# Fitting a helical minibinder to a phage tail tube protein

How do you grip a surface that is neither oily nor uniformly charged? This site on a phage tail tube protein from Xanthobacter autotrophicus scatters a few hydrophobic side chains among acids, serines, threonines and glycines. Any polar group that a binder covers loses water and needs a partner in return. Our binder is a lysine-rich, 67-residue chain with two helices joined by a loop.

Target sequence: MAKPTTFRGTSLLIKLGDGATPTEAFDFPCGLTTNGLNRSGETNDVTVPDCDDPDAPAWTEREVSTMSWEASGSGILAAESVEVWDDWFSSGIAKNVQVDVGSVGTGRRYTGRALLTSYNITGERGQKVTVEVTISGDGELVAADLT

Starting binder: SELKKTLINYKNFKKQYKKFKKKYKKVKKKGKNKKGQEKKYKKILKFFEKKLKQLERLIARLLSHHS

A model of the two together, with the target as the first chain:
Amino acid sequence: MAKPTTFRGTSLLIKLGDGATPTEAFDFPCGLTTNGLNRSGETNDVTVPDCDDPDAPAWTEREVSTMSWEASGSGILAAESVEVWDDWFSSGIAKNVQVDVGSVGTGRRYTGRALLTSYNITGERGQKVTVEVTISGDGELVAADLT
Amino acid sequence: SELKKTLINYKNFKKQYKKFKKKYKKVKKKGKNKKGQEKKYKKILKFFEKKLKQLERLIARLLSHHS
Repeated sequence: MAKPTTFRGTSLLIKLGDGATPTEAFDFPCGLTTNGLNRSGETNDVTVPDCDDPDAPAWTEREVSTMSWEASGSGILAAESVEVWDDWFSSGIAKNVQVDVGSVGTGRRYTGRALLTSYNITGERGQKVTVEVTISGDGELVAADLT
Repeated sequence: SELKKTLINYKNFKKQYKKFKKKYKKVKKKGKNKKGQEKKYKKILKFFEKKLKQLERLIARLLSHHS
């Protein structure tokens, strides 16, 4: 039995939309070096009648009725990113978020709306300021090929 | 103005709080033992409650000072 092929260093990037119309730009907040994406779904049973045989018993069909997702990031707080994080954290407004896994042509892009629900800044004595963020999904997370 | 900005932020957070509270009630009401998901929603709701309280105090101060 052949061993499975494994991926070498996969980049996982969190990109934030700027809200522009008609074309929204997405930028990676500089400094986040460790990122994660967590997804979960909930299924509900629904009864679906058999349209081809109305005398047959109804079937129970599983339907995904809710989706929750969360992105996290940590690293060095870049000066150019401070205003984006502060404004988002203070606003109570959802942003469009893209989470890219891998490279163009071979990777996946996950897109959804989310709120910044944790924004922690930690200073070390005379050293770089670190940041830790939690981005909580508000609705669906849609997957597509990274182009 | 600071008051207008604060009122807008309060409205936004209140809207999001109501939305996530509905989601939490839905998860809890179904009686499913989804400890991880319930715990996540509780944490998010605590965040919103804290934000709303902070904004309510600020609004009260701004209105008191302005009047």

Every judgment of binding here is drawn from predicted structures, with nothing measured. All edits are to the binder, and each trial is compared with the parent, the best design so far.

## The two helices near target Phe89 and Ser90

Trial 1. What is the likely effect of p.Asn12Leu with p.Phe47Thr?

Result: Likely a large loss in binding. In the parent, Asn12 hydrogen-bonds to the backbone of target Ser91 and rests against Gly92 and Ile93, while Phe47 lies on target Phe89 and Thr117. Leucine cannot make that bond, and threonine offers far less surface than a ring. The variant cannot be placed reliably, and either edit could be responsible.

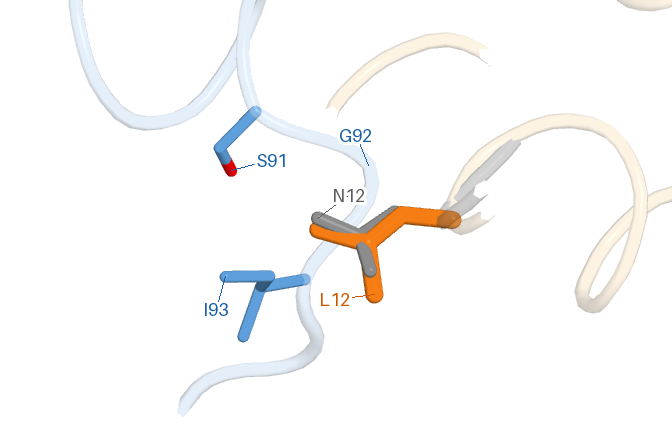
p.Asn12Leu is overlaid on the parent's pose near target Ser91, Gly92 and Ile93, with the old side chain gray, the new one orange and target residues blue. Here and below, any dashes link polar atoms that lie close in one sampled model; only those that persist from model to model count as bonds in the text.

Trial 2. Is binding preserved with p.Phe47Leu and p.Phe48Gln?

Result: No, it is predicted to fall sharply. These neighboring rings on helix 2 cover target Phe89, Thr117 and Leu115. Shrinking one and making the other polar plausibly weakens that hydrophobic patch, and no dependable pose emerges.

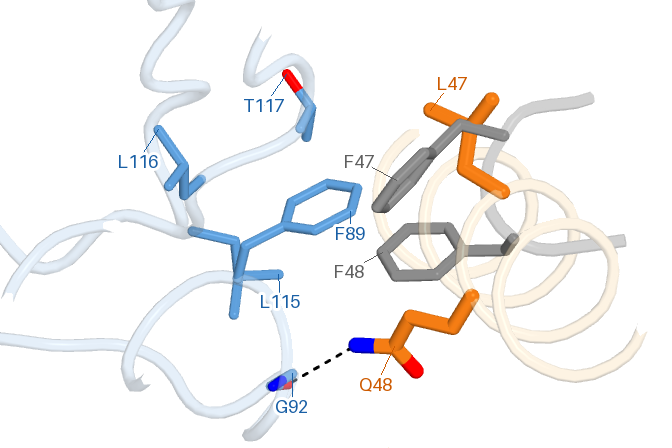
p.Phe47Leu and p.Phe48Gln are shown with target Phe89, Leu115 and Thr117.

Trial 3. Do p.Asn9Tyr and p.Val27Leu make this a weaker binder?

Result: Not weaker; predicted to be stronger, in fact. Position 9 trades a hydrogen bond to the backbone of target Ser90 for packing against Ser90 and Ser91, small residues that a flat ring may cover well. Val27 has no consistent partner, and Leu27 only grazes target Glu42. Binder Asn12 loses contact with target Ile93. The credit cannot be divided between the edits, and both enter the parent.

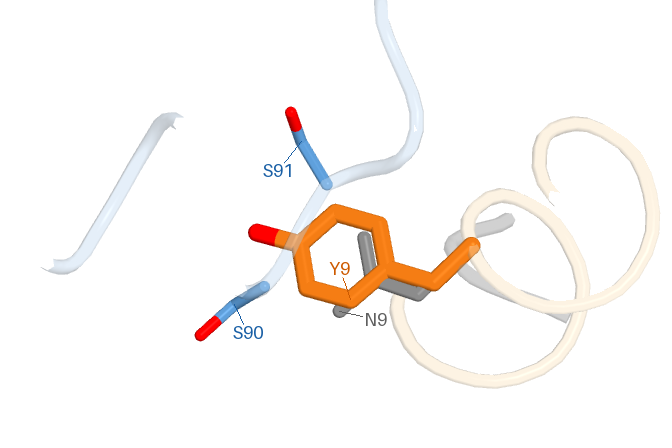
p.Asn9Tyr is shown beside target Ser90 and Ser91.

## The middle of helix 1

Trial 4. Does p.Gln16Asn sacrifice binding strength?

Result: Yes, a great deal of it, by prediction. Gln16 lies against target Leu115. Asparagine keeps the amide but is one methylene shorter and less comfortable in a helix. Lost reach or a less stable helix could explain why the variant finds no convincing placement.

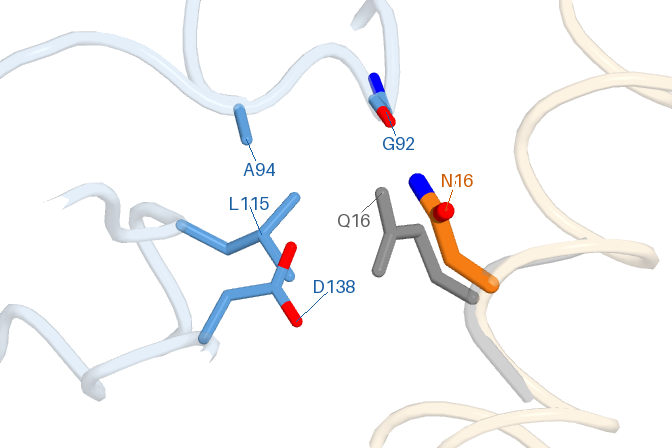
p.Gln16Asn is overlaid on the parent's pose near target Gly92, Leu115 and Asp138.

Trial 5. Is the p.Lys23Arg variant worse at binding than the parent?

Result: No, it is modelled as better. Lys23 in this parent only brushes target Asp138 and Gly139, whereas Arg23 forms a salt bridge with Asp138. The charge is unchanged, so the advantage probably lies in arginine's reach and broad guanidinium group, well shaped for a carboxylate. Binder Gln16 also gains a hydrogen bond to the backbone of target Gly92, while binder Lys19 stops packing against Asp138. Arg23 is carried forward.

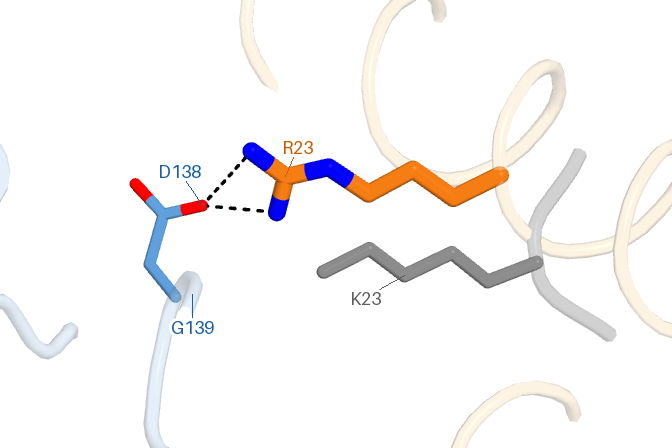
p.Lys23Arg is shown with target Asp138 and Gly139.

## Helix 2 and the connecting loop

Trial 6. Relative to the parent, would p.Lys51Ile be expected to raise or lower binding?

Result: Lower it greatly, most likely. Lys51 does two jobs, packing against target Phe89 and hydrogen-bonding to its backbone. Isoleucine might seem a natural neighbor for a ring, but it is shorter and has no side-chain donor. That may be why the modelled complex becomes unreliable.

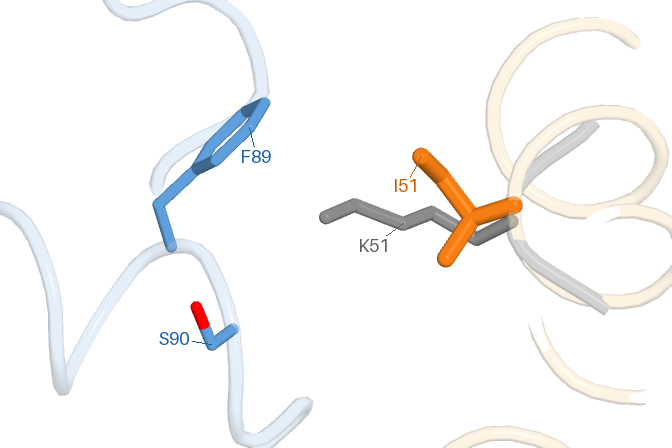
p.Lys51Ile is overlaid on the parent's pose beside target Phe89 and Ser90.

Trial 7. What is the likely effect of p.Lys40Pro?

Result: Likely a steep loss in binding. Lys40 hydrogen-bonds to target Asn38 and Ser40. Proline removes those bonds and, lacking a backbone NH, may also distort helix 2. The variant has no trustworthy pose.

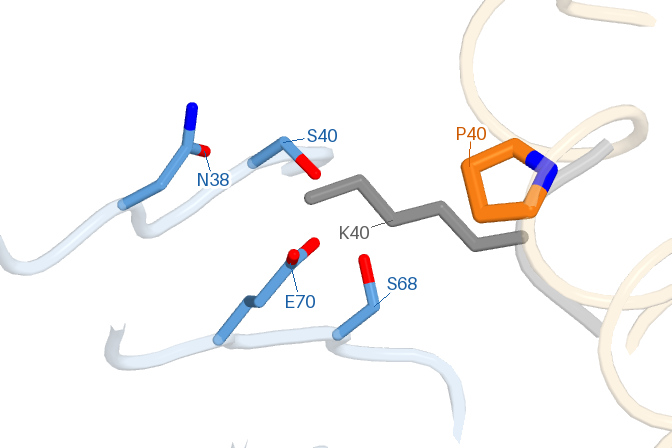
p.Lys40Pro is overlaid on the parent's pose near target Asn38, Ser40, Ser68 and Glu70.

Trial 8. Is binding preserved in the variant carrying p.Lys34Leu and p.Lys51Pro?

Result: No, it is expected to be much reduced, and the binder's placement is uncertain. Lys34, in the loop, has no regular target partner in this parent. Suspicion falls on Pro51, which gives up the same bond to target Phe89 as isoleucine and sits mid-helix, though this pair does not isolate it.

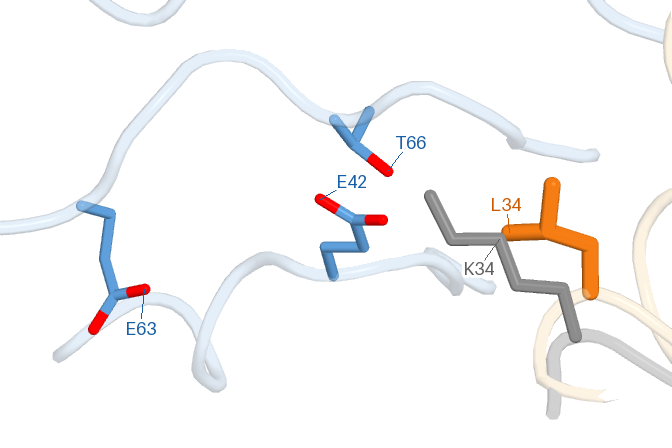
p.Lys34Leu is shown near target Glu42, Glu63 and Thr66.

## Helix 1 and the start of helix 2

Trial 9. Would you expect p.Asn12Gln with p.Phe20Gln to give a weaker binder?

Result: Yes, a far weaker one in the prediction. Glutamine at 12 keeps the amide, but its extra length may misalign the bond to the backbone of target Ser91. Glutamine at 20 removes a ring that lies on target Leu115 and Asp138. Either could account for the absence of a credible pose.

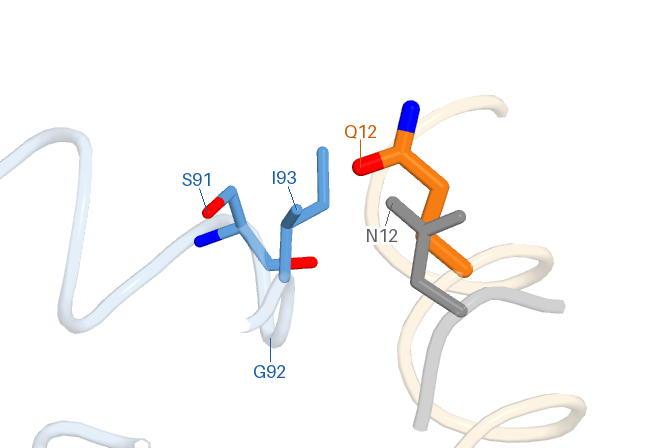
p.Asn12Gln is shown with target Ser91, Gly92 and Ile93.

Trial 10. Does p.Tyr9Leu sacrifice binding strength?

Result: Yes, predicted strength is sacrificed. Leucine only skims target Ser90 and Ser91, where tyrosine packs, and the binder shifts. Binder Asn12 and Gln16 lose their hydrogen bonds to the target backbone, and Asn12 leaves Gly92. New contacts from binder Lys40 to target Ser68, Trp69 and Glu70 apparently do not compensate. The ring seems to help seat this end of helix 1, so Tyr9 stays.

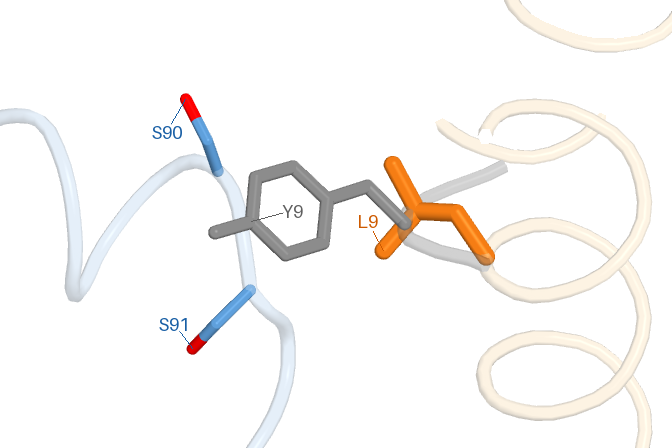
p.Tyr9Leu is shown beside target Ser90 and Ser91.

Trial 11. Is the p.Gln37Pro variant worse at binding than the parent?

Result: No, it is computed to be better. Gln37 hydrogen-bonds to the backbone of target Thr66. Proline instead packs against target Ser40 and Ser68, the pose moves, and binder Arg23 gains contact with target Met67. Why should proline suit 37 and not 40? Position 37 is at the very start of helix 2, where a backbone NH is not needed for helical bonding and rigidity may help. Pro37 joins the parent.

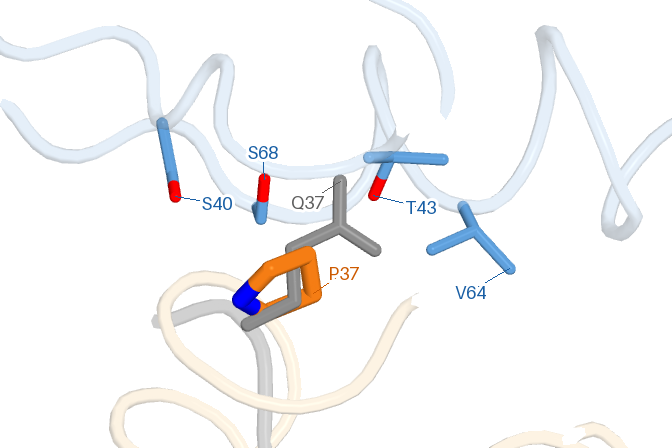
p.Gln37Pro is shown with target Ser40, Thr43, Val64 and Ser68, the old binder overlaid on the new pose.

## The binding faces of both helices

Trial 12. Would p.Gln16Trp with p.Ile44Ser be expected to raise or lower binding?

Result: Lower it, most likely, and by a wide margin. Gln16 bonds to the backbone of target Gly92 and touches Leu115, and a bulky indole may not fit there. Serine at 44 removes most of the side chain that covers target Ser136. With both changed and no clear pose, neither can be singled out.

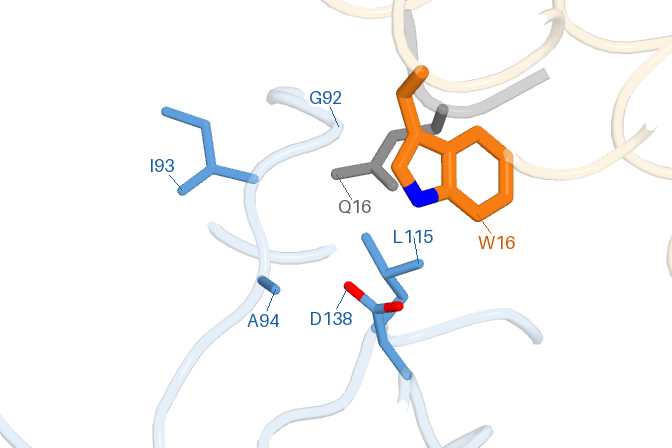
p.Gln16Trp is overlaid on the parent's pose near target Gly92, Leu115 and Asp138.

Trial 13. What is the likely effect of p.Leu27Phe with p.Lys43Arg?

Result: Likely a major loss in binding, with no well-defined complex. Leu27 only lightly meets target Trp59 and Val64, and Lys43 is equally marginal at target Glu70. Both replacements are larger, but such faint contacts do not explain the result.

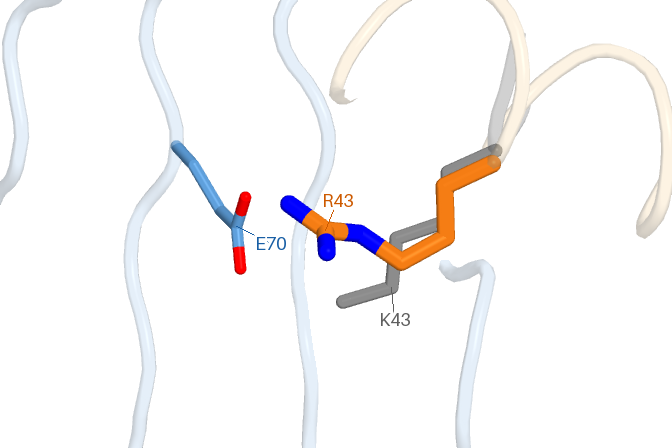
p.Lys43Arg is overlaid on the parent's pose beside target Glu70.

Trial 14. Is binding preserved in the p.Arg23Tyr variant?

Result: No, predicted binding drops heavily. Arg23 lies against target Met67 and pairs with Asp138. Tyrosine could supply packing but no positive charge, and the variant has no secure placement. Taken with the lysine comparison, this suggests that both charge and geometry matter here.

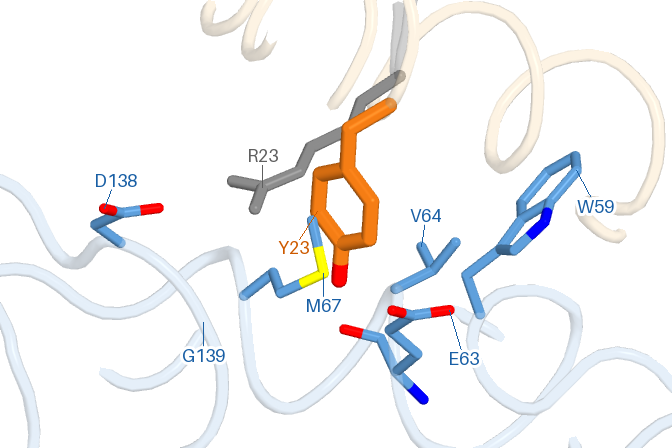
p.Arg23Tyr is overlaid on the parent's pose near target Trp59, Met67 and Asp138.

Trial 15. Does p.Phe47Leu, on its own, make this a weaker binder?

Result: Yes, it is predicted to be much weaker. Binder Phe48 is intact this time, yet the pose again becomes unreliable. Leucine is still hydrophobic, so target Phe89 and Thr117 appear to need the size or flat face of a ring. That could also account for the two earlier losses involving position 47.

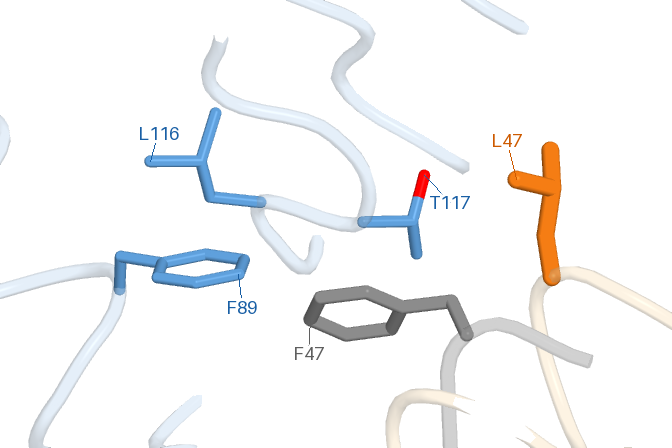
p.Phe47Leu is shown with target Phe89, Leu116 and Thr117.

## The loop and its flanking turns

Trial 16. Do p.Lys26Pro and p.Gly36His sacrifice binding strength?

Result: Yes, severely, in the model, which yields no firm pose. Lys26 only grazes target Trp59, as Gly36 does target Ser40, so little contact is at stake. The backbone is a likelier cause: proline may break helix 1, and histidine may resist a conformation that glycine allows as helix 2 begins.

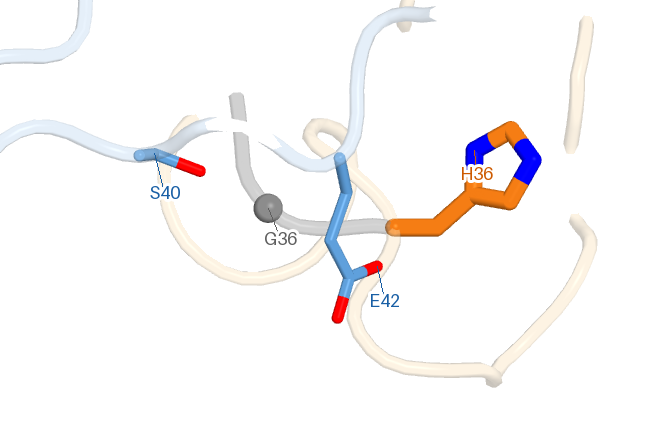
p.Gly36His is overlaid on the parent's pose near target Ser40 and Glu42.

Trial 17. Is the variant with p.Lys30Leu and p.Asn33Arg worse at binding than the parent?

Result: No, it is predicted to be better. Lys30 packs against target Trp59 alone, while Leu30 meets Thr47, Ala58 and Trp59, a largely nonpolar cluster that should suit it. Asn33 just reaches target Thr43 and Asn44, whereas the longer Arg33 lies against Asn44. Binder Arg23 adds packing and a backbone hydrogen bond with Trp59, binder Lys29 meets target Asp50, and binder Tyr41 stops packing on target Met67. Both edits are kept, their separate contributions unknown.

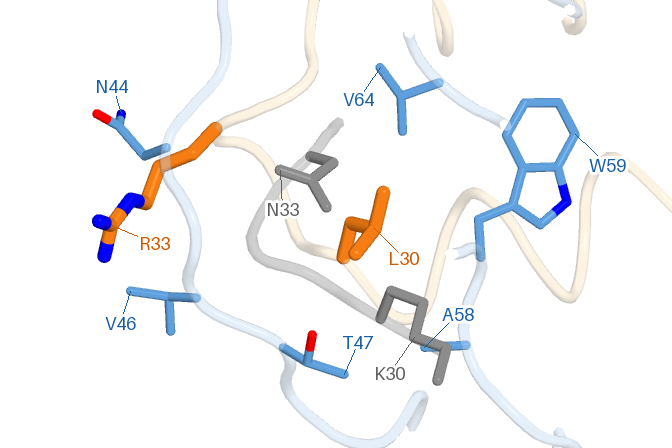
p.Lys30Leu and p.Asn33Arg are shown with target Asn44, Thr47, Ala58 and Trp59, the old binder overlaid on the new pose.

## The assembled interface

The best design comes from trial 17 and carries p.Asn9Tyr, p.Lys23Arg, p.Val27Leu, p.Lys30Leu, p.Asn33Arg and p.Gln37Pro. Its interface is modelled with confidence, and its predicted binding is far better than that of the starting design.

Its sequence: SELKKTLIYYKNFKKQYKKFKKRYKKLKKLGKRKKGPEKKYKKILKFFEKKLKQLERLIARLLSHHS

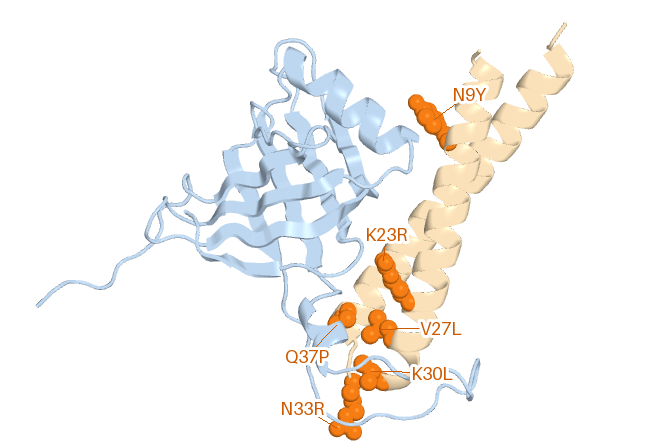
The whole final complex is shown with the target pale blue, the binder pale orange and side chains that differ from the start as orange spheres.

So what does this target want? The predictions favor aromatic rings at binder position 47, against target Phe89 and Thr117, and at position 9, over target Ser90 and Ser91. Leucine is a poorer substitute at both. Binder Phe13, Phe20, Ile44 and Phe48 extend the packing, though none is tested alone.

They also favor polar side chains of the right reach: Gln16 and Lys51 for the target backbone at Gly92 and Phe89, probably Asn12 for Ser91, and Arg23 for the carboxylate of Asp138. Around the binder's loop, they favor Leu30 by target Trp59 together with Arg33 by target Asn44, and proline at 37, where helix 2 begins.

They argue against proline deeper in a helix, against trading these hydrogen-bond donors for hydrophobic bulk, and against assuming that a similar side chain will do, since even one methylene at position 16 changes the prediction greatly.